# Antibody Fv variants against the caspase-8 death effector domain

A phenylalanine stands among the charged and polar side chains of a mostly helical site on the target, a death effector domain (DED) of human caspase-8. The binder was an antibody Fv. Every complex described here was a computed model, and every outcome was predicted from such models rather than measured.

Target sequence: AYRVMLYQISEEVSRSELRSFKFLLQEEISKCKLDDDMNLLDIFIEMEKRVILGEGKLDILKRVCAQINKSLLKIIND

Starting design: VH: QVQLVQSGAEVKKPGSSVKVSCKASGYTFTSYYMNWVRQAPGQGLEYLGIIDPKTGMANYNEKFKGRVTITADKSTSTAYMELSSLRSEDTAVYYCARSDSSSILFPDLLDVWGQGTMVTVSS VL: DVVMTQSPLSLPVTLGQPASISCRSSQSLYDEDLGNSLYWFQQRPGQSPRRLIYQASNRDSGVPDRFSGSGSGTDFTLKISRVEAEDVGVYYCMQGLVIGPTFGQGTKLEIK

Predicted starting complex, target first:
């Protein structure tokens, strides 16, 4: 389900793609310091705290995934 | 008027580094991303990377990761690109070009370009 | 990487005649919120590139109306209705959907 989907995305994202995630998300979580040690699951937690990610709220995640690697959208769309 | 003015031509030896500057004027420097693109003689355009001058966060083309460093100085409205461990194939004109830093809903990419900086790498 | 393929790579045109440049991407550039993230640039001899068209079909300010862009998804076209001497140069398409934009090989337009 939702948690499994987030985990699957985190397994498919390379280190370079993770840096791209961080770059693209700086407008959405700009008040939170994105550091080099955050992994993608940590980033998902920050997005959930800011209510920009959740079950039934995937629009920002989809947009970022589309700009990084469209194959990640397959995981989201099921 | 919006303008990007780059530093002058450079001649470098293999193994050294080069740092090209790009001074912005006529707009709010921190409201736009700054991109770097290069063009080898007689060749097409190749993307190097991007920086958000507001935060200092940069993202790089993986081909150049480890050799390219992009920085910005808000106080002087100037972006910099440094390429290290230079090789002869790095001979190119290097361009800065801005893009709108508003959300991904309105990407206005590479609308204004600098004049280019020729970097020649030869022994 | 998104591969951008232009054709033709060399385009000799008689003054006053139309010109057409094709650009194909290895994946769709369409986004339901952003539209088609395809850009066209002109590079005159000895000059830096200049953006002509953004989001496939929108002309930049100051670009003559003889330039038009069209297409969707993976197939895009730049047209010049009547080529003028000042149009000589190399034309590039670029995708801007995926981070780390990629360019086509360029099309050199010449007056024959």
């Amino acid at each position: 389900a939702y948690r499994v989907m987030l985990y699957q995305i985190s397994e498919e994202v390379s280190r370079s793609e993770l840096r791209s995630f961080k770059f693209l998300l700086q407008e959405e979580i700009s008040k939170c310091k994105l550091d080099d040690d955050m992994n993608l699951l940590d980033i998902f937690i920050e997005m959930e705290k800011r209510v920009i990610l959740g079950e039934g709220k995937l629009d920002i995640l989809k947009r970022v995934c589309a700009q990084i690697n469209k194959s990640l959208l397959k995981i989201i769309n099921d | 008027q919006v303008q990007l003015v780059q530093s002058g031509a450079e001649v470098k030896k293999p193994g050294s580094s080069v740092k090209v500057s790009c001074k912005a004027s006529g707009y709010t420097f921190t409201s736009y991303y700054m991109n770097w693109v290069r063009q080898a003689p007689g060749q097409g355009l190749e993307y190097l990377g991007i920086i958000d001058p507001k935060t200092g966060m940069a993202n790089y083309n993986e081909k150049f990761k480890g050799r390219v460093t992009i920085t910005a100085d808000k106080s002087t409205s100037t972006a910099y690109m440094e390429l290290s461990s230079l090789r002869s194939e790095d001979t190119a004109v290097y361009y800065c070009a801005r893009s709108d830093s508003s959300s991904i809903l309105f990407p206005d990419l590479l609308d204004v370009w600098g004049q280019g900086t020729m970097v020649t790498v030869s022994s | 990487d998104v591969v951008m393929t232009q054709s033709p790579l060399s385009l000799p045109v008689t003054l006053g005649q139309p010109a057409s440049i094709s650009c194909r991407s290895s994946q769709s550039l369409y986004d339901e919120d952003l539209g088609n993230s395809l850009y066209w640039f002109q590079q005159r001899p000895g000059q830096s590139p200049r953006r002509l068209i953004y989001q496939a079909s929108n002309r930049d300010s100051g670009v003559p109306d003889r330039f038009s862009g069209s297409g969707s998804g993976t197939d895009f076209t730049l047209k010049i209705s009547r080529v003028e001497a000042e149009d000589v140069g190399v034309y590039y398409c670029m995708q801007g959907l995926v981070i780390g934009p990629t360019f086509g090989q360029g099309t050199k337009l010449e007056i024959k």

Binder residues are marked VH or VL, and residues without a chain label belong to the target. Numbering runs sequentially along each chain and follows no antibody scheme. The starting design, which had no reliably modelled position on the target, served as the first best design so far.

1. VH Y33W, VH M57H and VH I104T together lowered predicted affinity. They enlarged an aromatic side chain in CDR-H1 and made a hydrophobic position more polar in each of CDR-H2 and CDR-H3. Neither design could be placed reliably, so contacts could not explain the result. The starting design was retained.

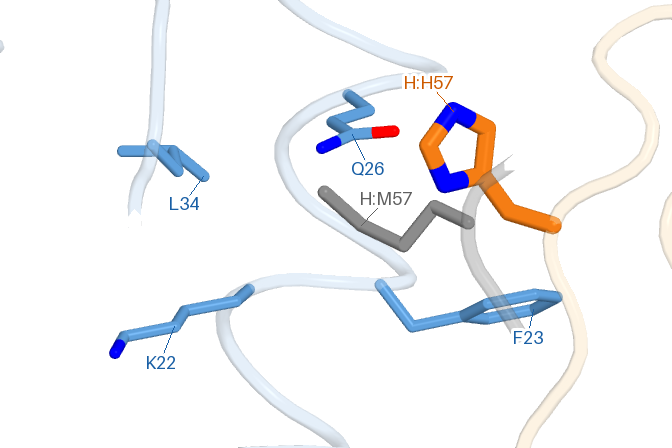
VH M57H is shown with target K22, F23, Q26 and L34, with the old side chain in gray, the new one in orange and target residues in blue. In every panel, a dashed line is a polar contact in that particular model; the text counts only contacts that most of the models share.

2. VL D31H, in CDR-L1, raised predicted affinity. The Fv now took a defined position, with the histidine resting against target A66. Exchanging a carboxylate for a largely neutral ring may have made this part of the loop easier to bury, although there were no earlier contacts to compare. This variant became the best design so far.

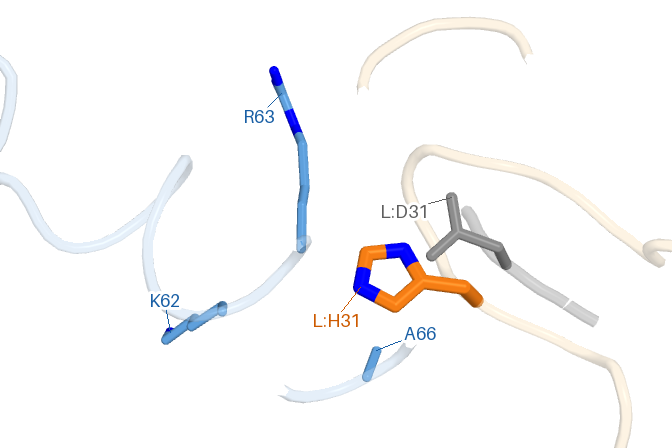
VL D31H is shown with target K62, R63 and A66.

3. VH S101T and VH S103P, both in CDR-H3, were predicted to destabilize the complex. VH S101 had only grazed target E27 and VH S103 had no consistent partner, yet the variant lost its defined binding mode. With so little direct contact at stake, the branched threonine or rigid proline may have acted by restricting the loop's shape. Neither was kept.

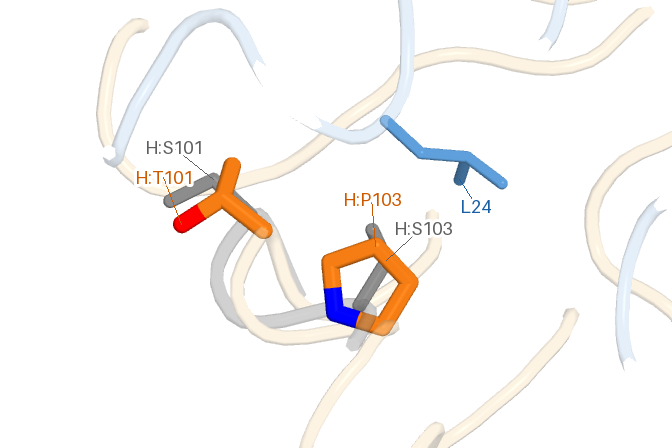
VH S103P and VH S101T are shown with target L24.

4. With VL S28W and VL L97Y, predicted affinity was about the same. In CDR-L1, the tryptophan gave up a backbone hydrogen bond to target K70, while the CDR-L3 tyrosine lay against A66 and K70 more fully than leucine had. Elsewhere, VH A58 gained a backbone hydrogen bond to R19 as VH E62 lost its salt bridge to that arginine. Gains and losses apparently cancelled, and the pair was not carried forward.

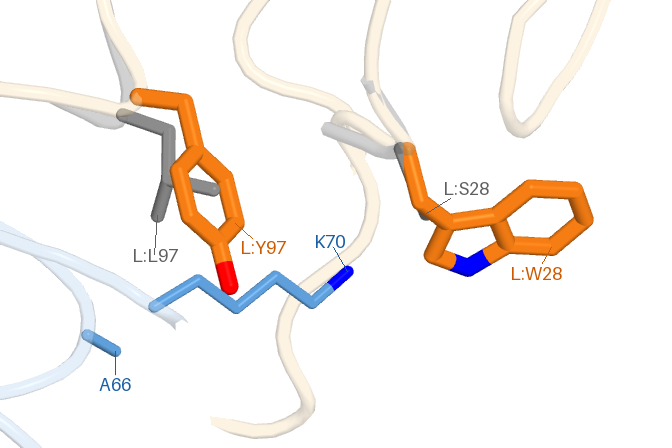
VL L97Y and VL S28W are shown with target A66 and K70.

5. Predicted affinity fell with VH G56Q and VH L105V. The CDR-H2 glycine had skimmed target K31, and the CDR-H3 leucine had leaned on R63; the variant's placement was uncertain. Valine may have been too short to reach the arginine, or CDR-H2 may have needed glycine's backbone freedom. Both mutations were dropped.

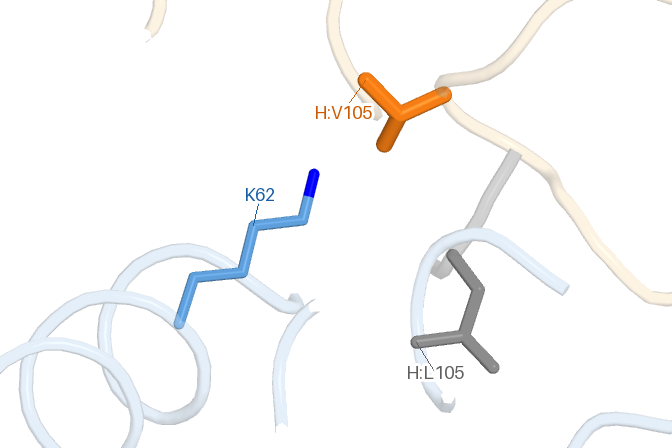
VH L105V is shown with target K62, with the old binder laid onto the new pose.

6. VH S101H and VH I104S were predicted to stabilize the complex. The histidine hydrogen-bonded to target E27, which the shorter serine had scarcely reached. VH S104 gave up the isoleucine's packing against R63 and found no steady partner. VH M57 also gained contact with K22, while VH E62 lost its salt bridge to R19. The new bond to E27 was a plausible source of the gain, and both mutations entered the best design so far.

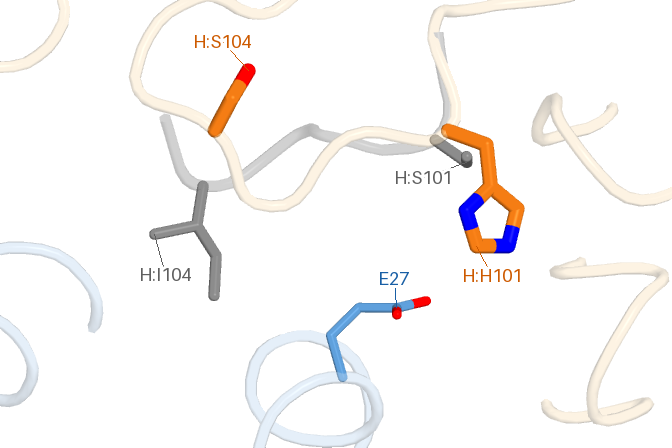
VH I104S and VH S101H are shown with target E27, with the old binder laid onto the new pose.

7. Restoring the isoleucine alone, through VH S104I, left predicted affinity slightly lower. It packed against target L24 and the VH E62 salt bridge returned, but hydrogen bonds from VH D52 to Q26 and from VH N59 to S20 disappeared. In this version of the loop, the added hydrophobic contact seemed to come at the expense of the CDR-H2 fit. Serine stayed.

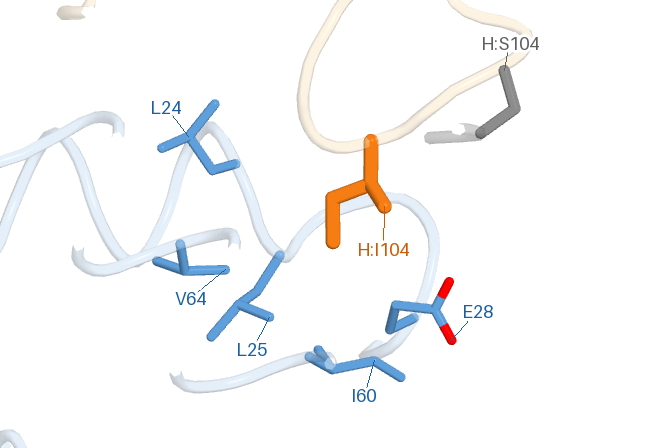
VH S104I is shown with target L24, L25, E28, I60 and V64, with the old binder laid onto the new pose.

8. VH T55W with VL L34S made predicted affinity fall sharply. In CDR-H2, the threonine had hydrogen-bonded to target Q26 and made a backbone hydrogen bond to K31. In CDR-L1, the leucine had covered R63 and Q67. No dependable binding mode remained, perhaps because a bulky ring crowded a polar spot, because serine removed useful packing, or both. The variant was set aside.

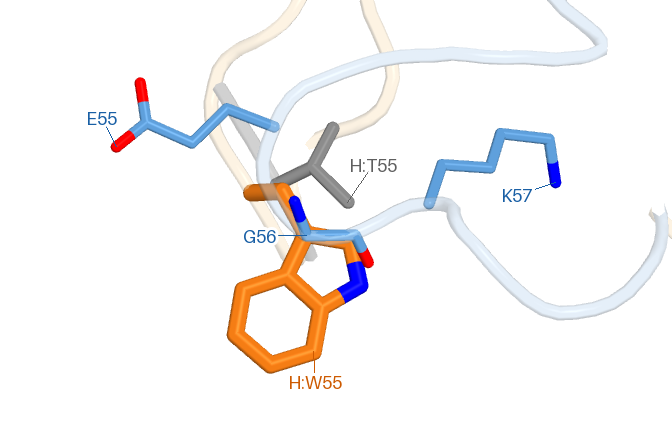
VH T55W is shown with target E55, G56 and K57, with the old binder laid onto the new pose.

9. Three adjacent CDR-H2 mutations, VH T55Q, VH G56E and VH M57W, were predicted to destabilize the complex greatly. This stretch had supplied the threonine's hydrogen bonds and a flexible methionine lying across target K22, F23 and Q26. With all three residues enlarged, the Fv could no longer be placed with confidence. The loop probably had little room for the added bulk, though no single mutation could be blamed. None was kept.

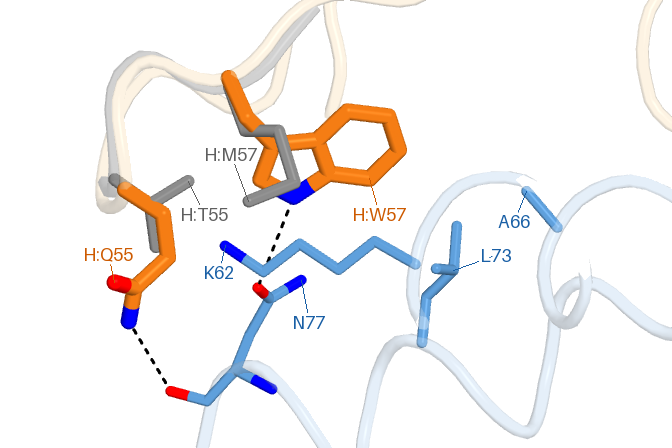
VH M57W and VH T55Q are shown with target K62, A66, L73 and N77, with the old binder laid onto the new pose.

10. Predicted affinity was lower with VL Y30E. The tyrosine had only brushed target K70, and the glutamate gained a backbone hydrogen bond to it. However, nearby VL D33 lost its salt bridge with R63, and VH M57 exchanged contact with K22 for K31. Another negative charge in an already acidic CDR-L1 may have unsettled the loop. Tyrosine was retained.

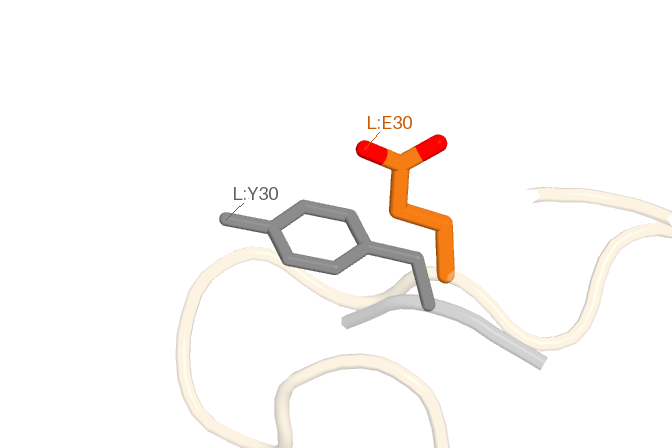
VL Y30E is shown, with no target residue close enough to be drawn.

11. VH D52N and VL H31F left predicted affinity essentially unchanged. The aspartate had sat close to the like charge of target E27, whereas asparagine hydrogen-bonded to E27 and packed against F23 and Q26. VL F31 met K70 and L73, in place of the histidine's contact with R63. The Fv shifted, losing hydrogen bonds from VH N59 to S20 and from VH H101 to E27, which may have offset the relief of repulsion. The best design so far stood.

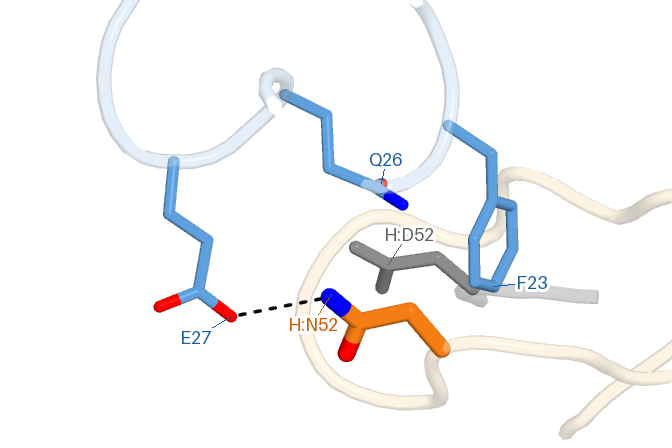
VH D52N is shown with target F23, Q26 and E27.

12. Predicted affinity rose with VH S103G, VH S104I and VL V98I. Where VH S104 had lacked a steady contact, isoleucine nestled among target L24, I60, R63 and V64 and made a backbone hydrogen bond to Q67. VL I98 also settled against Q67, which valine had only skimmed, although VH H101 lost its bond to E27. Since VH S104I alone had been slightly unfavorable, the neighboring glycine may have let CDR-H3 bend enough to seat it, but the VL mutation could also have contributed. All three were carried forward.

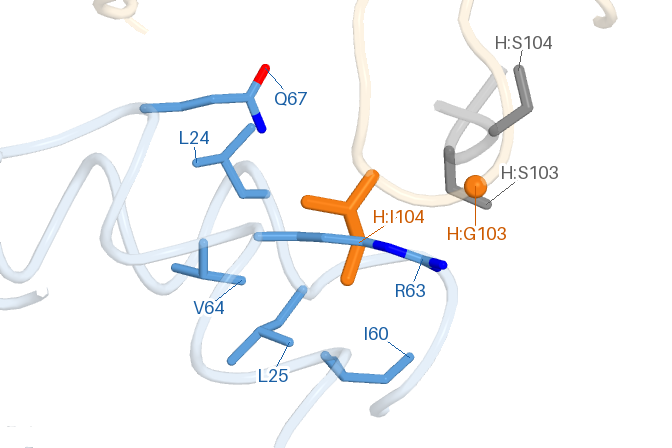
VH S104I and VH S103G are shown with target L24, L25, I60, R63, V64 and Q67, with the old binder laid onto the new pose.

13. VH A58T and VH F106E gave a far lower predicted affinity. The alanine had made only glancing contact with target F23, while the CDR-H3 phenylalanine had rested on L24. The variant had no trustworthy placement. Putting a carboxylate against a leucine seemed the likelier cause, because a buried charge gives up water and gains no partner there. The pair was rejected.

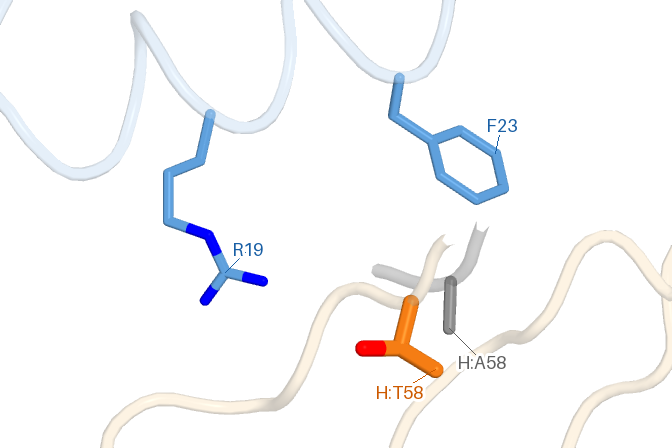
VH A58T is shown with target R19 and F23.

14. VH I50W and VL I99Q were predicted to destabilize the complex severely. Both isoleucines had pressed against target F23. VL I99, in CDR-L3, had also contacted S20 and L24 and formed a backbone-to-backbone hydrogen bond with Q67. The defined binding mode vanished, consistent with a hydrophobic center intolerant of extra bulk, a polar amide, or both. The isoleucines stayed.

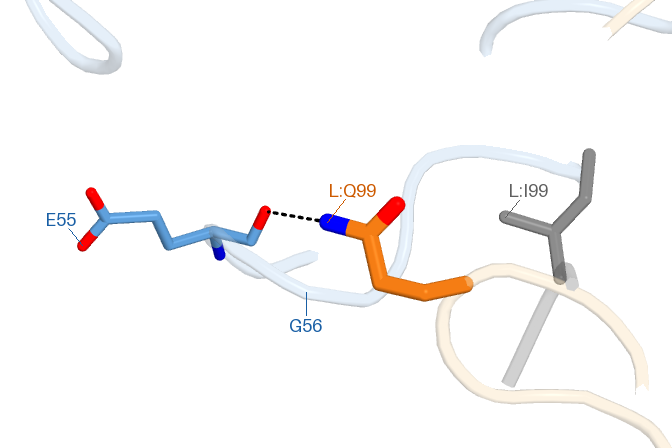
VL I99Q is shown with target E55 and G56, with the old binder laid onto the new pose.

15. The combination of VH D52N, VH H101G and VH I104L lowered predicted affinity. The asparagine hydrogen-bonded to target Q26 and E27, while glycine removed the histidine's light contact with E27. Leucine kept the backbone bond to Q67 and packed against E28 and I60, but lost L24, R63 and V64. Neighboring VH L105 also came away from R63. Poorer CDR-H3 packing probably outweighed the new hydrogen bonds, and the variant was not adopted.

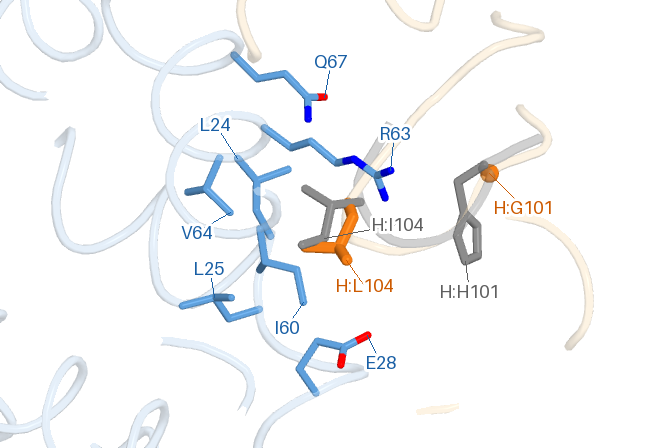
VH I104L and VH H101G are shown with target L24, E28, I60, R63, V64 and Q67.

16. With VL L97H alone, predicted affinity fell steeply. The leucine had lain just within reach of target A66, Q67 and K70, and those faint contacts did not explain why the variant lost a reliable placement. Tyrosine had been tolerated here in variant 4, alongside another mutation, so size alone was an unlikely cause. The more polar histidine may have supported CDR-L3 less well. Leucine was kept.

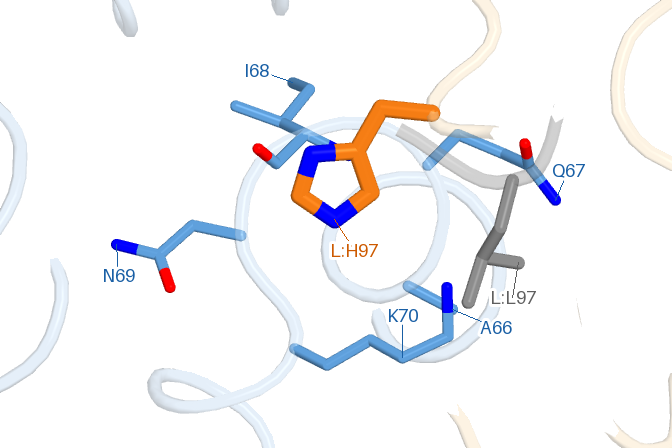
VL L97H is shown with target A66, Q67, I68, N69 and K70.

17. VL L29Q made no appreciable difference to predicted affinity. Both residues merely grazed target K70, suggesting that this CDR-L1 side chain contributed little directly. VH H101 regained its bond to E27, VL Y30 gained a backbone bond to K70, and VH D52 no longer sat close to E27, all without a net benefit. The mutation was not carried forward.

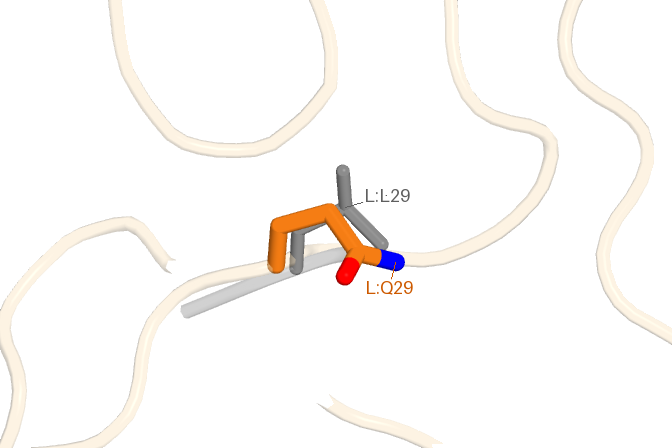
VL L29Q is shown, with no target residue near enough to be drawn.

18. Predicted affinity was far lower with VH N59Q and VL I99S. The CDR-H2 asparagine had lain against target F23, and the isoleucine had spanned S20, F23 and L24. The model no longer settled on a binding mode. As in variant 14, a polar replacement for VL I99 plausibly stripped away central packing, though again a second mutation accompanied it. Both were discarded.

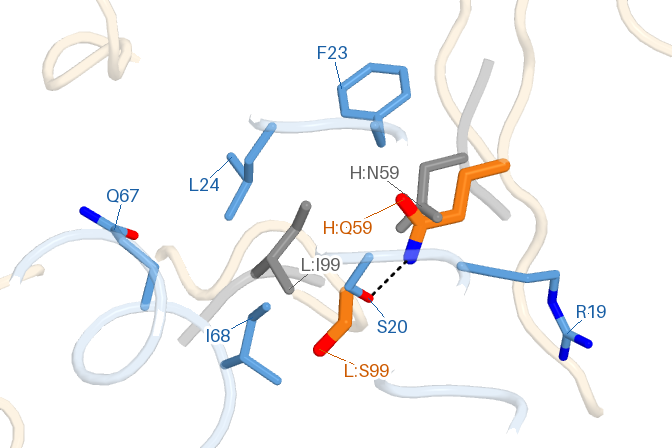
VL I99S and VH N59Q are shown with target R19, S20, F23, L24, Q67 and I68.

19. VH D52N and VH A58T were predicted to stabilize the complex. The neutral amide kept the packing against target Q26, removed the like charge beside E27 and hydrogen-bonded to both. Threonine, like alanine, hardly touched F23. In addition, VH Y33 bonded to E27, VH M57 regained K22, and VL Y30 made a backbone bond to K70. The contacts pointed to the asparagine as the main contributor, although it was never tested alone and had brought no net gain with its companions in variants 11 and 15. Both mutations were kept.

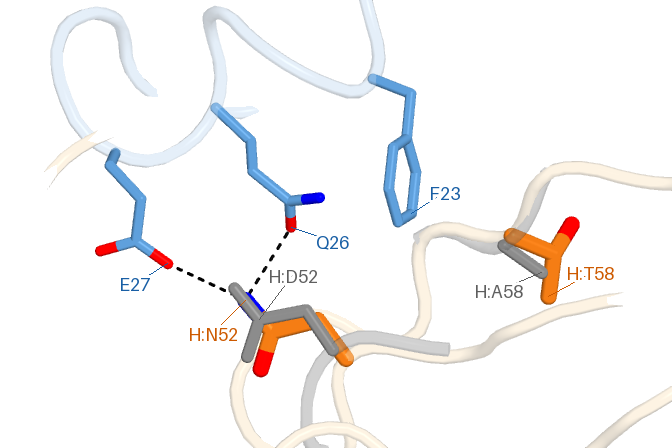
VH D52N and VH A58T are shown with target F23, Q26 and E27.

Variant 19 was the best design overall, with a confidently modelled interface and a far higher predicted affinity than the start. It carried VH D52N, VH A58T, VH S101H, VH S103G, VL D31H and VL V98I, with VH position 104 back at its original isoleucine.

Final design: VH: QVQLVQSGAEVKKPGSSVKVSCKASGYTFTSYYMNWVRQAPGQGLEYLGIINPKTGMTNYNEKFKGRVTITADKSTSTAYMELSSLRSEDTAVYYCARSDHSGILFPDLLDVWGQGTMVTVSS VL: DVVMTQSPLSLPVTLGQPASISCRSSQSLYHEDLGNSLYWFQQRPGQSPRRLIYQASNRDSGVPDRFSGSGSGTDFTLKISRVEAEDVGVYYCMQGLIIGPTFGQGTKLEIK

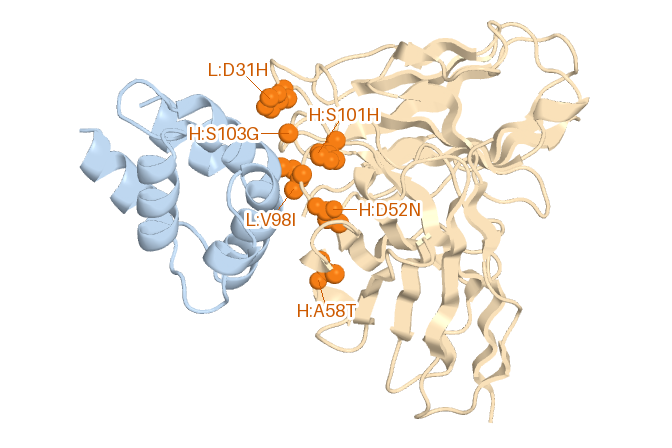
The whole final complex is shown with the target in pale blue, the binder in pale orange and the side chains that differ from the start as orange spheres.

The predictions favored a close, largely hydrophobic fit around target F23 and L24. VH Y33, VH I50, VH M57 and VH N59 surrounded the phenylalanine, VH F106 covered the leucine, and VL I99 spanned both. Isoleucine at VH 104 extended this core to I60 and V64, but was favored only when introduced with VH G103 and VL I98.

Beside the core, target Q26 and E27 were best matched by neutral hydrogen-bond donors, namely VH N52, VH T55 and VH Y33, with VH H101 alongside. Acidic side chains suited the basic edges, where VH E62 paired with R19 and VL D33 with R63. VH L105 and VL I98 added aliphatic packing against R63 and Q67 respectively, while backbone hydrogen bonds held Q67 and K70.

The predictions disfavored histidine at VL 97 and glutamate at VL 30, each tested alone. On the less direct evidence of combined mutations, they also argued against an acid facing E27, polar or charged residues at VL 99 or VH 106, extra bulk at VH 50 or VH 55 to 57, and a stiffer CDR-H3. Added contacts alone did not ensure higher predicted affinity, so each is best weighed against what the rest of the interface gives up.